Target, general stress protein GSP18 from Bacilli (possibly a single domain of it): MTIDKGIDDVQASDFDALFIPGGFSPDQLRADDRFVNFVDYFIENDKPLLAICHGPQLLIQTNKLKGRTVTGFTSIRPDLKNAGATVKDEEVVVDRNIVTSRTPDDLPAFDRESLKLLQS

Starting binder, a 116-residue nanobody: EVQLVESGGGQVETGGSLRLSCQASGSKFGIFLLAWFRQRPGKEREFVATIMTINGETTYGSSVKGRFTISRDNAKSTVYLQMNSLKPEDTAVYYCYAMTFIGFSWGQGTQVTVSS

The two are predicted to dock like this:
Amino acid sequence: MTIDKGIDDVQASDFDALFIPGGFSPDQLRADDRFVNFVDYFIENDKPLLAICHGPQLLIQTNKLKGRTVTGFTSIRPDLKNAGATVKDEEVVVDRNIVTSRTPDDLPAFDRESLKLLQS
Amino acid sequence: EVQLVESGGGQVETGGSLRLSCQASGSKFGIFLLAWFRQRPGKEREFVATIMTINGETTYGSSVKGRFTISRDNAKSTVYLQMNSLKPEDTAVYYCYAMTFIGFSWGQGTQVTVSS
């Protein structure tokens, strides 16, 4: 992924929403304050933040999951819980500006709820 | 916006093979995930296969695992679905899907019909 390469070339305020896919990248990105601060902008400003599979890992580093309800890939759910979130095992979980899902099987539901949020 | 165009669908006999292609065009800003889904007659759209762009990691639906293979050609901006040992139950419209940093796109679909 080339996201790290372009982070210094963009500002979070230029985007209406942020999609965070899964895989290995979220664990590496959460160690970089530039990416964490980028994501934090969306949480702080109640902008759509849409994360699937391992993607929700990036949210942990923001320290703003307390009181939020989320889901994610099976292996990260304990981490999300330890970060203070309520974790549900559902195909899609919506908590205001945050939409999360578990696996690629959930993409239709994830997209449905994400579109509702983006259109409101 | 990323536009996705599927091709390679058609009619094939049980036990046969087909290769679907999906060409991505337009903005290629940060495609993270490419996938195939399908909608069988009278059913909801269901997951078939994914490939993550950063590490090539693949995932398959249980009904196609071992028979279908997702792959991509970065130079051609194309994702493929190789479908082997086809069954009548694989009859469906197959959709290409891409997720980018700022959104997602679905193709319009290509019909695959597996005859007995």

The site was largely nonpolar. It took in the target's strand residues L18 and F19, the loop residues F15 and P21 to G23, and a helical stretch from P104 to L115 that included the acidic D111. Residues are numbered sequentially along each chain, not by an antibody scheme. Every structure here was modelled, and every verdict on binding is a prediction drawn from those models, not a measurement.

In the starting nanobody, CDR3 lay against the strand and the helical stretch, CDR1 met the target's F15 and P21, and CDR2 reached its G23 and P104. The binder's framework residues F37 and F47 rested on the helical stretch, and its Y97 and W106 hydrogen-bonded to the target's D111. Each trial made one substitution in the incumbent, the best design up to that point.

Trial 1 made M99R in CDR3 and came out far behind the starting design in the prediction. Methionine had packed against the target's P21 and F110, whereas the arginine variant had no dependable pose. A charged group is costly to bury among nonpolar rings, which probably accounted for the loss.

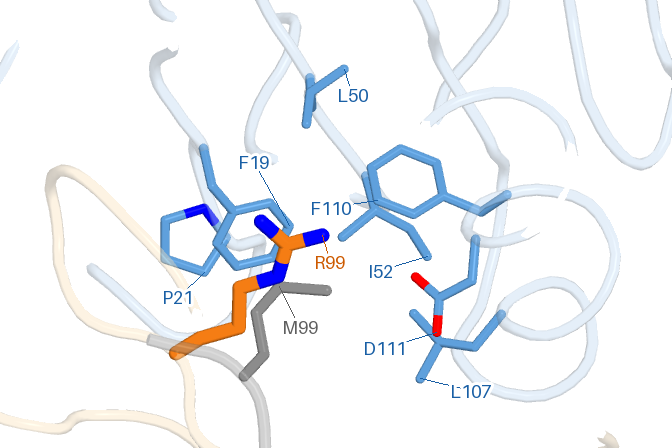
M99R, with the old side chain in gray, the new one in orange and target residues, including F19, P21 and F110, in blue. The close-ups each come from a single predicted structure, whose polar contacts are dashed; the text goes by what most predictions agree on, which may be fewer bonds.

In trial 2, M52Y in CDR2 came out ahead in the prediction and became the incumbent. Methionine had reached only the target's G23, while tyrosine covered both G22 and G23. Glycines leave the backbone exposed, and a flat ring may lie on such a surface better than a thin, flexible chain.

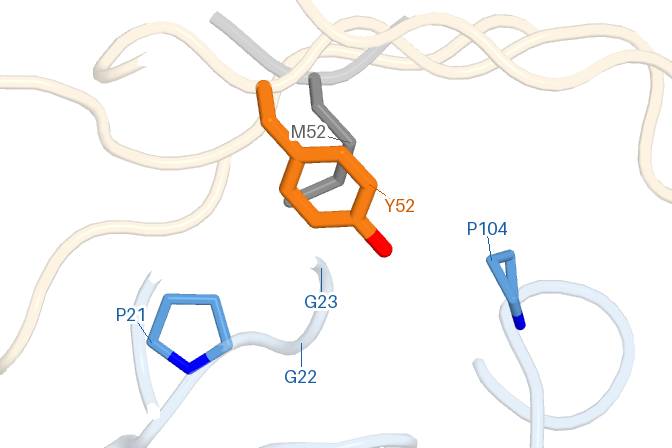
M52Y near the target's P21, G22, G23 and P104.

Y52Q, in trial 3, fell behind the tyrosine design in the prediction. Glutamine kept the target's G23 but gave up G22, and elsewhere the binder's F101 lost its packing on the target's L18. A narrower, polar side chain seemed a poorer cover for the glycine pair.

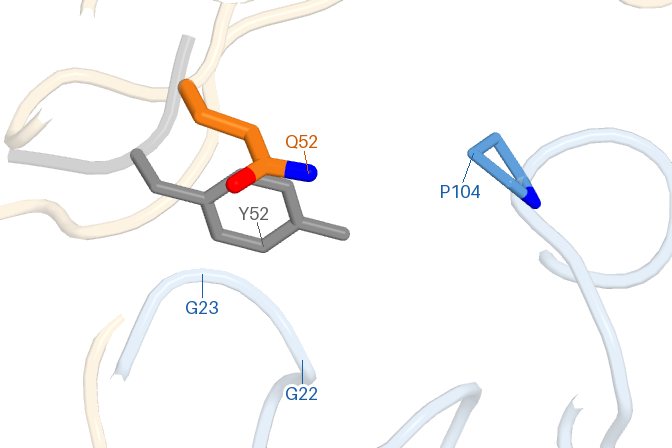
Y52Q with the target's G22, G23 and P104.

Trial 4 tested T100R in CDR3, which the prediction put far behind. Threonine had only grazed the target's F19, yet with arginine no convincing complex formed. So light a contact did not explain the result, though a long, charged residue may have disturbed the packing of its binder neighbours M99 and F101.

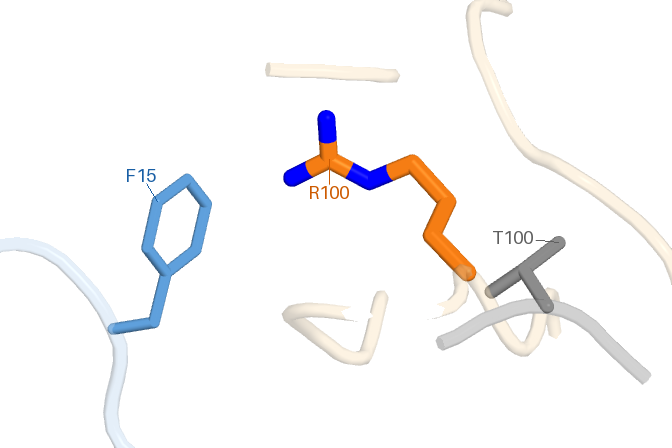
T100R beside the target's F15.

With Y52L, trial 5 came out behind in the prediction. Leucine merely brushed the target's G22 and G23, where tyrosine had packed on both. Being nonpolar was apparently not enough here, as a branched side chain lacks the reach and flat face of a ring.

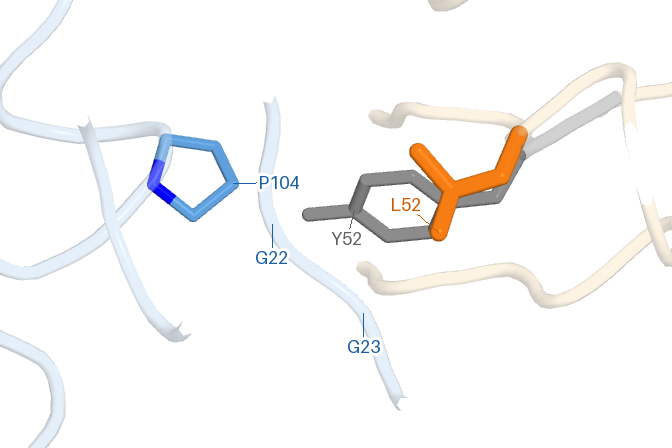
Y52L with the target's G22, G23 and P104.

Trial 6, Y52R, finished far behind in the prediction. Tyrosine's packing on the target's G22 and G23 gave way to a model with no reliable placement. Arginine had ample length, but its charge presumably found little compensation on this uncharged loop. Y52 stayed.

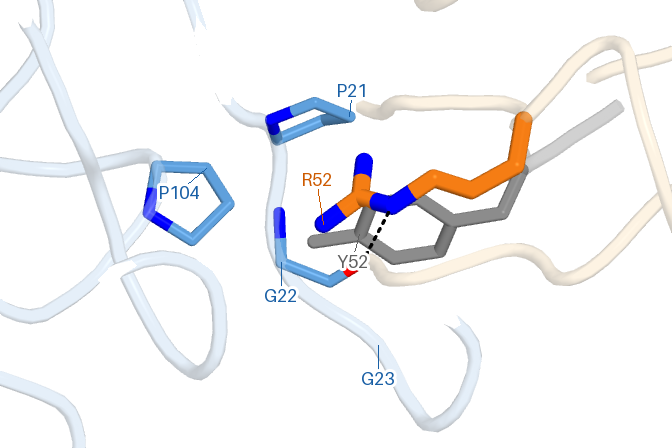
Y52R near the target's P21, G22, G23 and P104.

G103N in CDR3, trial 7, came out about level in the prediction and was not kept. Glycine and asparagine each made only glancing contact with the target's F19. The position appeared to have room for a small polar side chain without gaining anything from it.

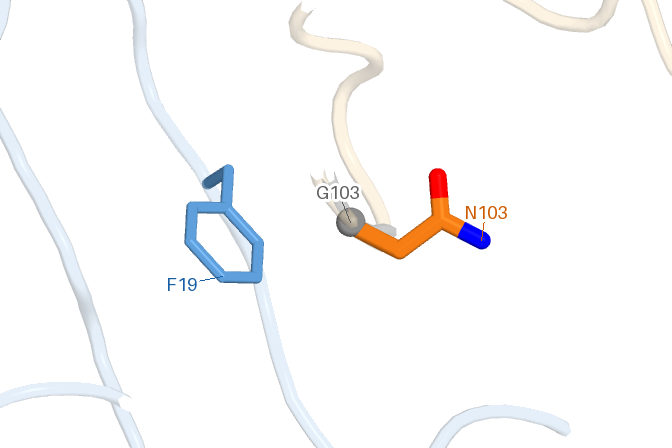
G103N next to the target's F19.

Trial 8 introduced F104H in CDR3 and landed far behind in the prediction. Phenylalanine had packed on the target's F19, D111 and L115, bridging strand and helix. The histidine variant could not be placed with confidence, perhaps because a smaller, more polar ring filled that space poorly.

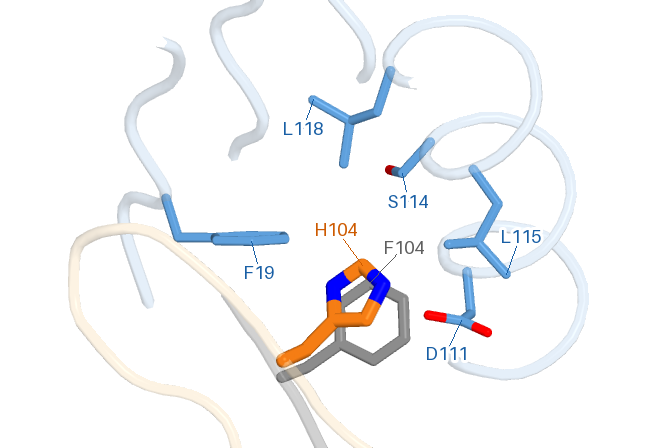
F104H among the target's F19, D111, S114, L115 and L118.

The prediction for trial 9, F104K, was also far behind the incumbent. No trustworthy pose replaced phenylalanine's contacts with the target's F19, D111 and L115. Lysine could in principle pair with D111, but a nearby acid was apparently no compensation for losing a broad nonpolar ring.

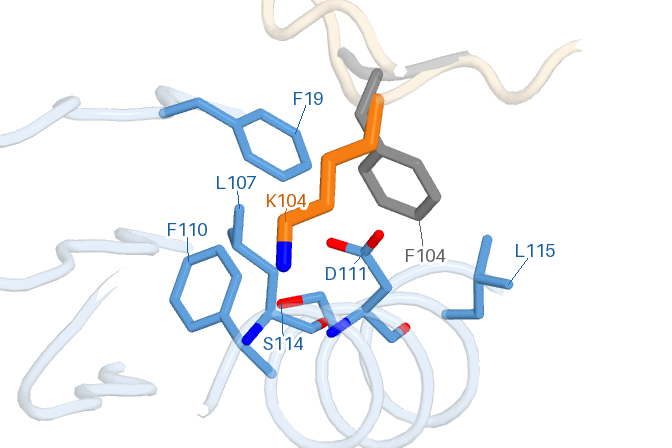
F104K laid onto the earlier design's pose, with the target's F19, F110, D111 and L115.

In trial 10, Y97F at the base of CDR3 came out far behind in the prediction. Tyrosine had packed on the target's L107 and D111 and hydrogen-bonded to D111, while phenylalanine left the pose unresolved. Since the two differ only by a hydroxyl, that hydrogen bond was the likely missing piece.

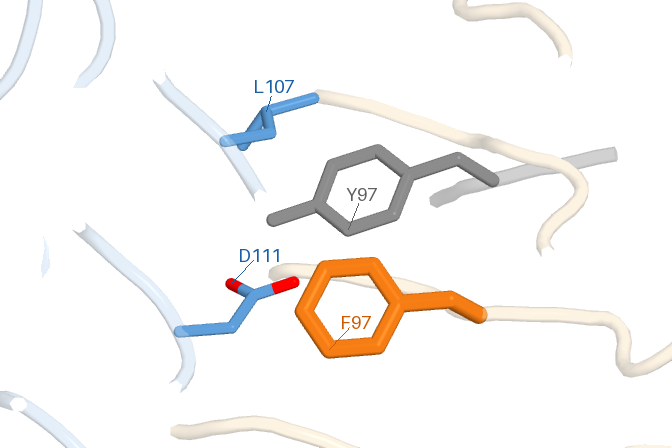
Y97F with the target's L107 and D111.

Trial 11 made F29Y in CDR1, which moved ahead in the prediction and was carried forward alongside Y52. Phenylalanine had packed on the target's F15 at the start, but in the incumbent it only skimmed V10. Tyrosine packed on F15, and the binder's I54 gained a contact with the target's S25. No hydrogen bond appeared for the new hydroxyl, so the benefit may have come from better seating of the loops.

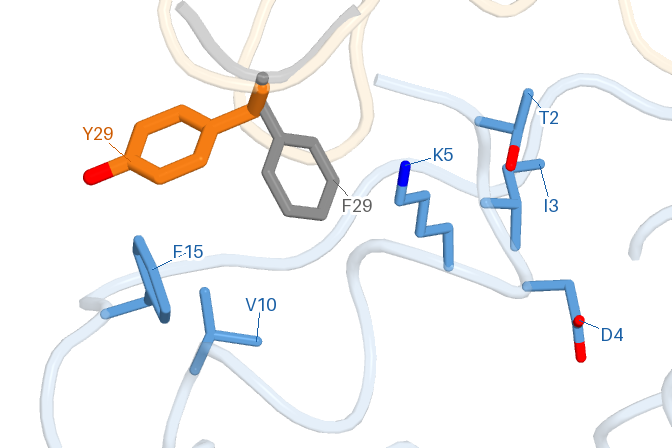
F29Y near the target's I3, K5, V10 and F15.

F101Y in CDR3 put trial 12 far behind in the prediction. Phenylalanine had packed on the target's F15 and L18. Tyrosine kept the backbone-to-backbone hydrogen bond with the target's F19 but packed on I3 instead, and the pose shifted. The binder's F32, L33 and I54 lost their contacts with the target's I3, P21 and S25, respectively. The hydroxyl probably did not fit this nonpolar pocket, and the backbone bond alone did not hold the nanobody in position.

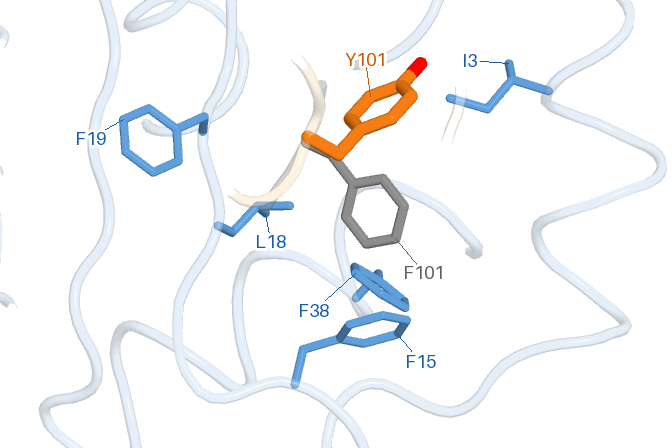
F101Y among the target's I3, F15, L18, F19 and F38.

Trial 13 repeated Y97F, now with Y29 present, and it again came out far behind in the prediction. In place of tyrosine's packing on the target's L107 and hydrogen bond to D111, there was no credible pose. The gain in CDR1 did not make up for the missing hydroxyl.

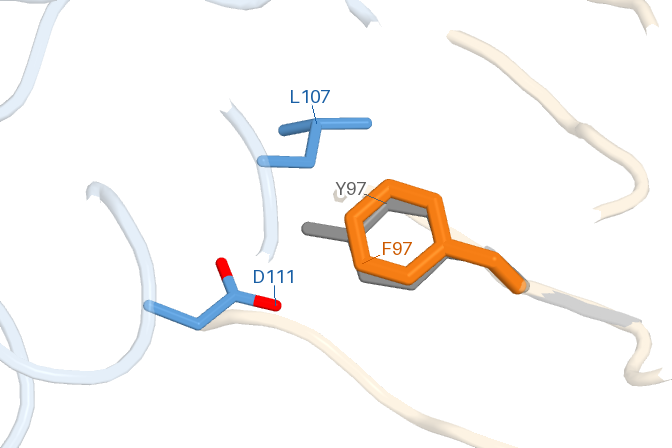
Y97F laid onto the earlier design's pose, with the target's L107 and D111.

For trial 14, M99Y, the prediction fell far behind the incumbent. Methionine had been nestled against the target's F19, P21 and F110, and the tyrosine variant found no settled pose. Taken with M99R, this suggested a confined nonpolar space, suited to a pliable side chain and not to a larger one with a polar tip.

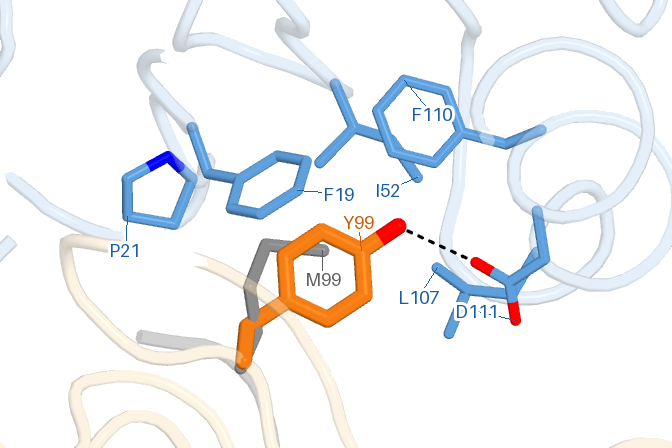
M99Y among the target's F19, P21, L107, F110 and D111.

Trial 15, F32L in CDR1, came out ahead in the prediction and joined Y29 and Y52 in the incumbent. Phenylalanine had packed on the target's I3 and P21, and leucine kept only P21. The contacts did not explain the gain, although a smaller side chain may have eased crowding.

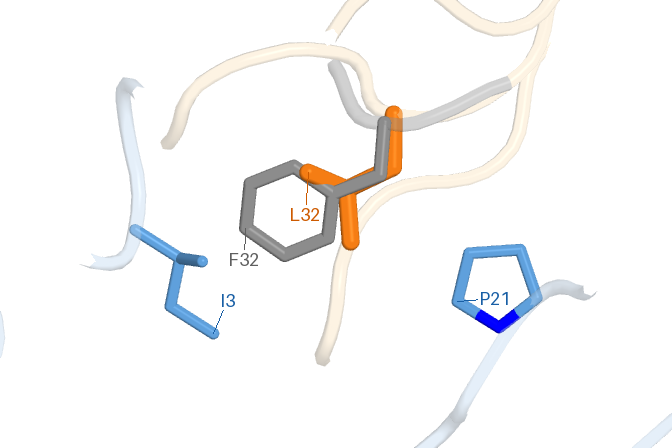
F32L with the target's I3 and P21.

L33V, next door in CDR1, left trial 16 behind in the prediction. Both leucine and valine packed on the target's P21, so no lost partner accounted for the difference. Valine is shorter and branches closer to the backbone, and it may have met the proline less snugly.

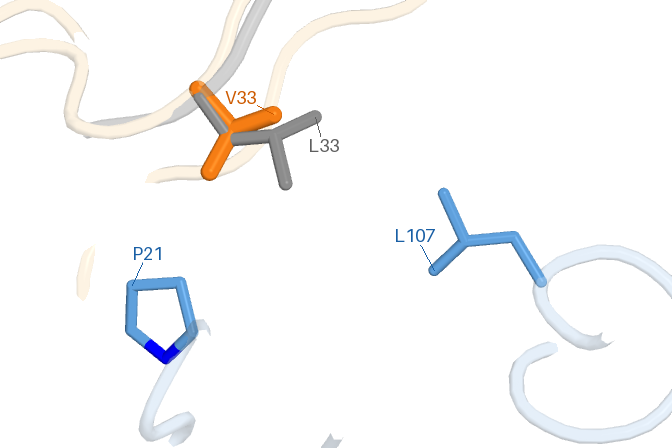
L33V with the target's P21 and L107.

In trial 17, G30R in CDR1 was roughly even with the incumbent in the prediction and was not adopted. Glycine had made no lasting contact, whereas arginine packed on the target's M1. The charge was probably tolerated because this position lay at the rim, but the added contact brought no clear benefit.

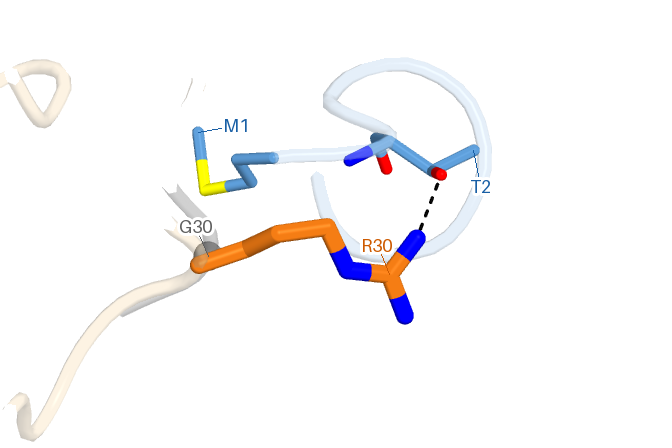
G30R beside the target's M1 and T2.

Trial 18 applied Y97F to the design carrying L32, and the prediction placed it far behind. Tyrosine had still been packing on the target's L107 and D111 and bonding to the latter, and without its hydroxyl the placement was once more uncertain. The same result in three backgrounds strengthened the case for that hydrogen bond.

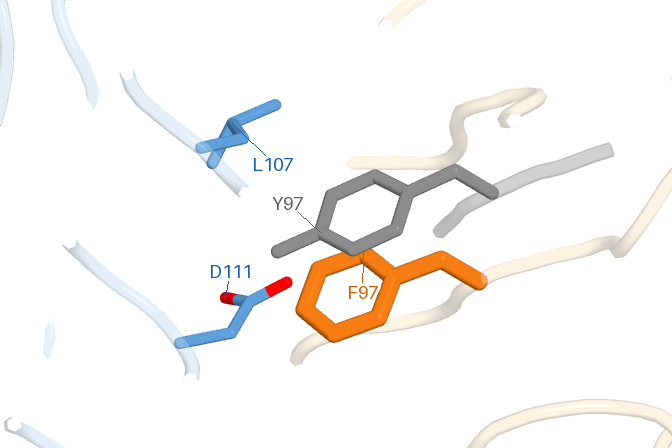
Y97F next to the target's L107 and D111.

F104L, in trial 19, came out far behind in the prediction. Leucine gave no well-defined complex where phenylalanine had spanned the target's F19, D111 and L115. Because leucine is nonpolar, polarity alone could not explain the losses at this position. Histidine, lysine and leucine together pointed to a need for a large, flat, hydrophobic ring.

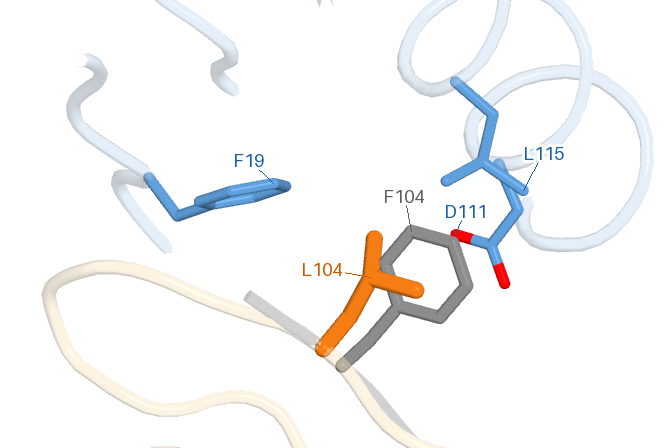
F104L with the target's F19, D111 and L115.

The best design overall was the incumbent from trial 15, carrying F29Y, F32L and M52Y: EVQLVESGGGQVETGGSLRLSCQASGSKYGILLLAWFRQRPGKEREFVATIYTINGETTYGSSVKGRFTISRDNAKSTVYLQMNSLKPEDTAVYYCYAMTFIGFSWGQGTQVTVSS

It came out far ahead of the starting nanobody in the prediction, with a confidently modelled interface. Its CDR3 sequence was unchanged. In CDR2, I54 packed on the target's M1, I3 and S25, and E57 hydrogen-bonded to the backbone of the target's F24.

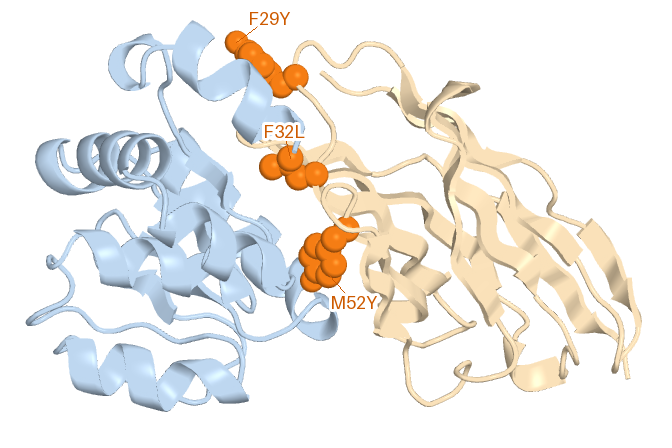
The whole final complex, with the target in pale blue, the binder in pale orange and the side chains that differ from the start as orange spheres.

For this target, the predictions favored a closely fitted, mostly nonpolar CDR3. That meant binder M99 against the target's F19, P21 and F110, F101 against its F15, L18 and F38 with a backbone bond to F19, and F104 between its F19 and L115. They also favored tyrosine at binder position 97, with a hydroxyl for the target's D111. The binder's W106 bonded to the same acid and its F37 and F47 packed on the helical stretch, though these three were never varied.

Around that core, the predictions preferred tyrosine at binder position 52 over the target's glycine pair, tyrosine at 29 against its F15, and leucines at 32 and 33 against its P21. They disfavored arginine at binder positions 52, 99 and 100, tyrosine at 99 and 101, loss of the hydroxyl at 97, and every replacement tried for F104. Binder positions 30 and 103 each accepted a polar residue with no predicted gain, and the room for improvement lay in the fit of CDR1 and CDR2.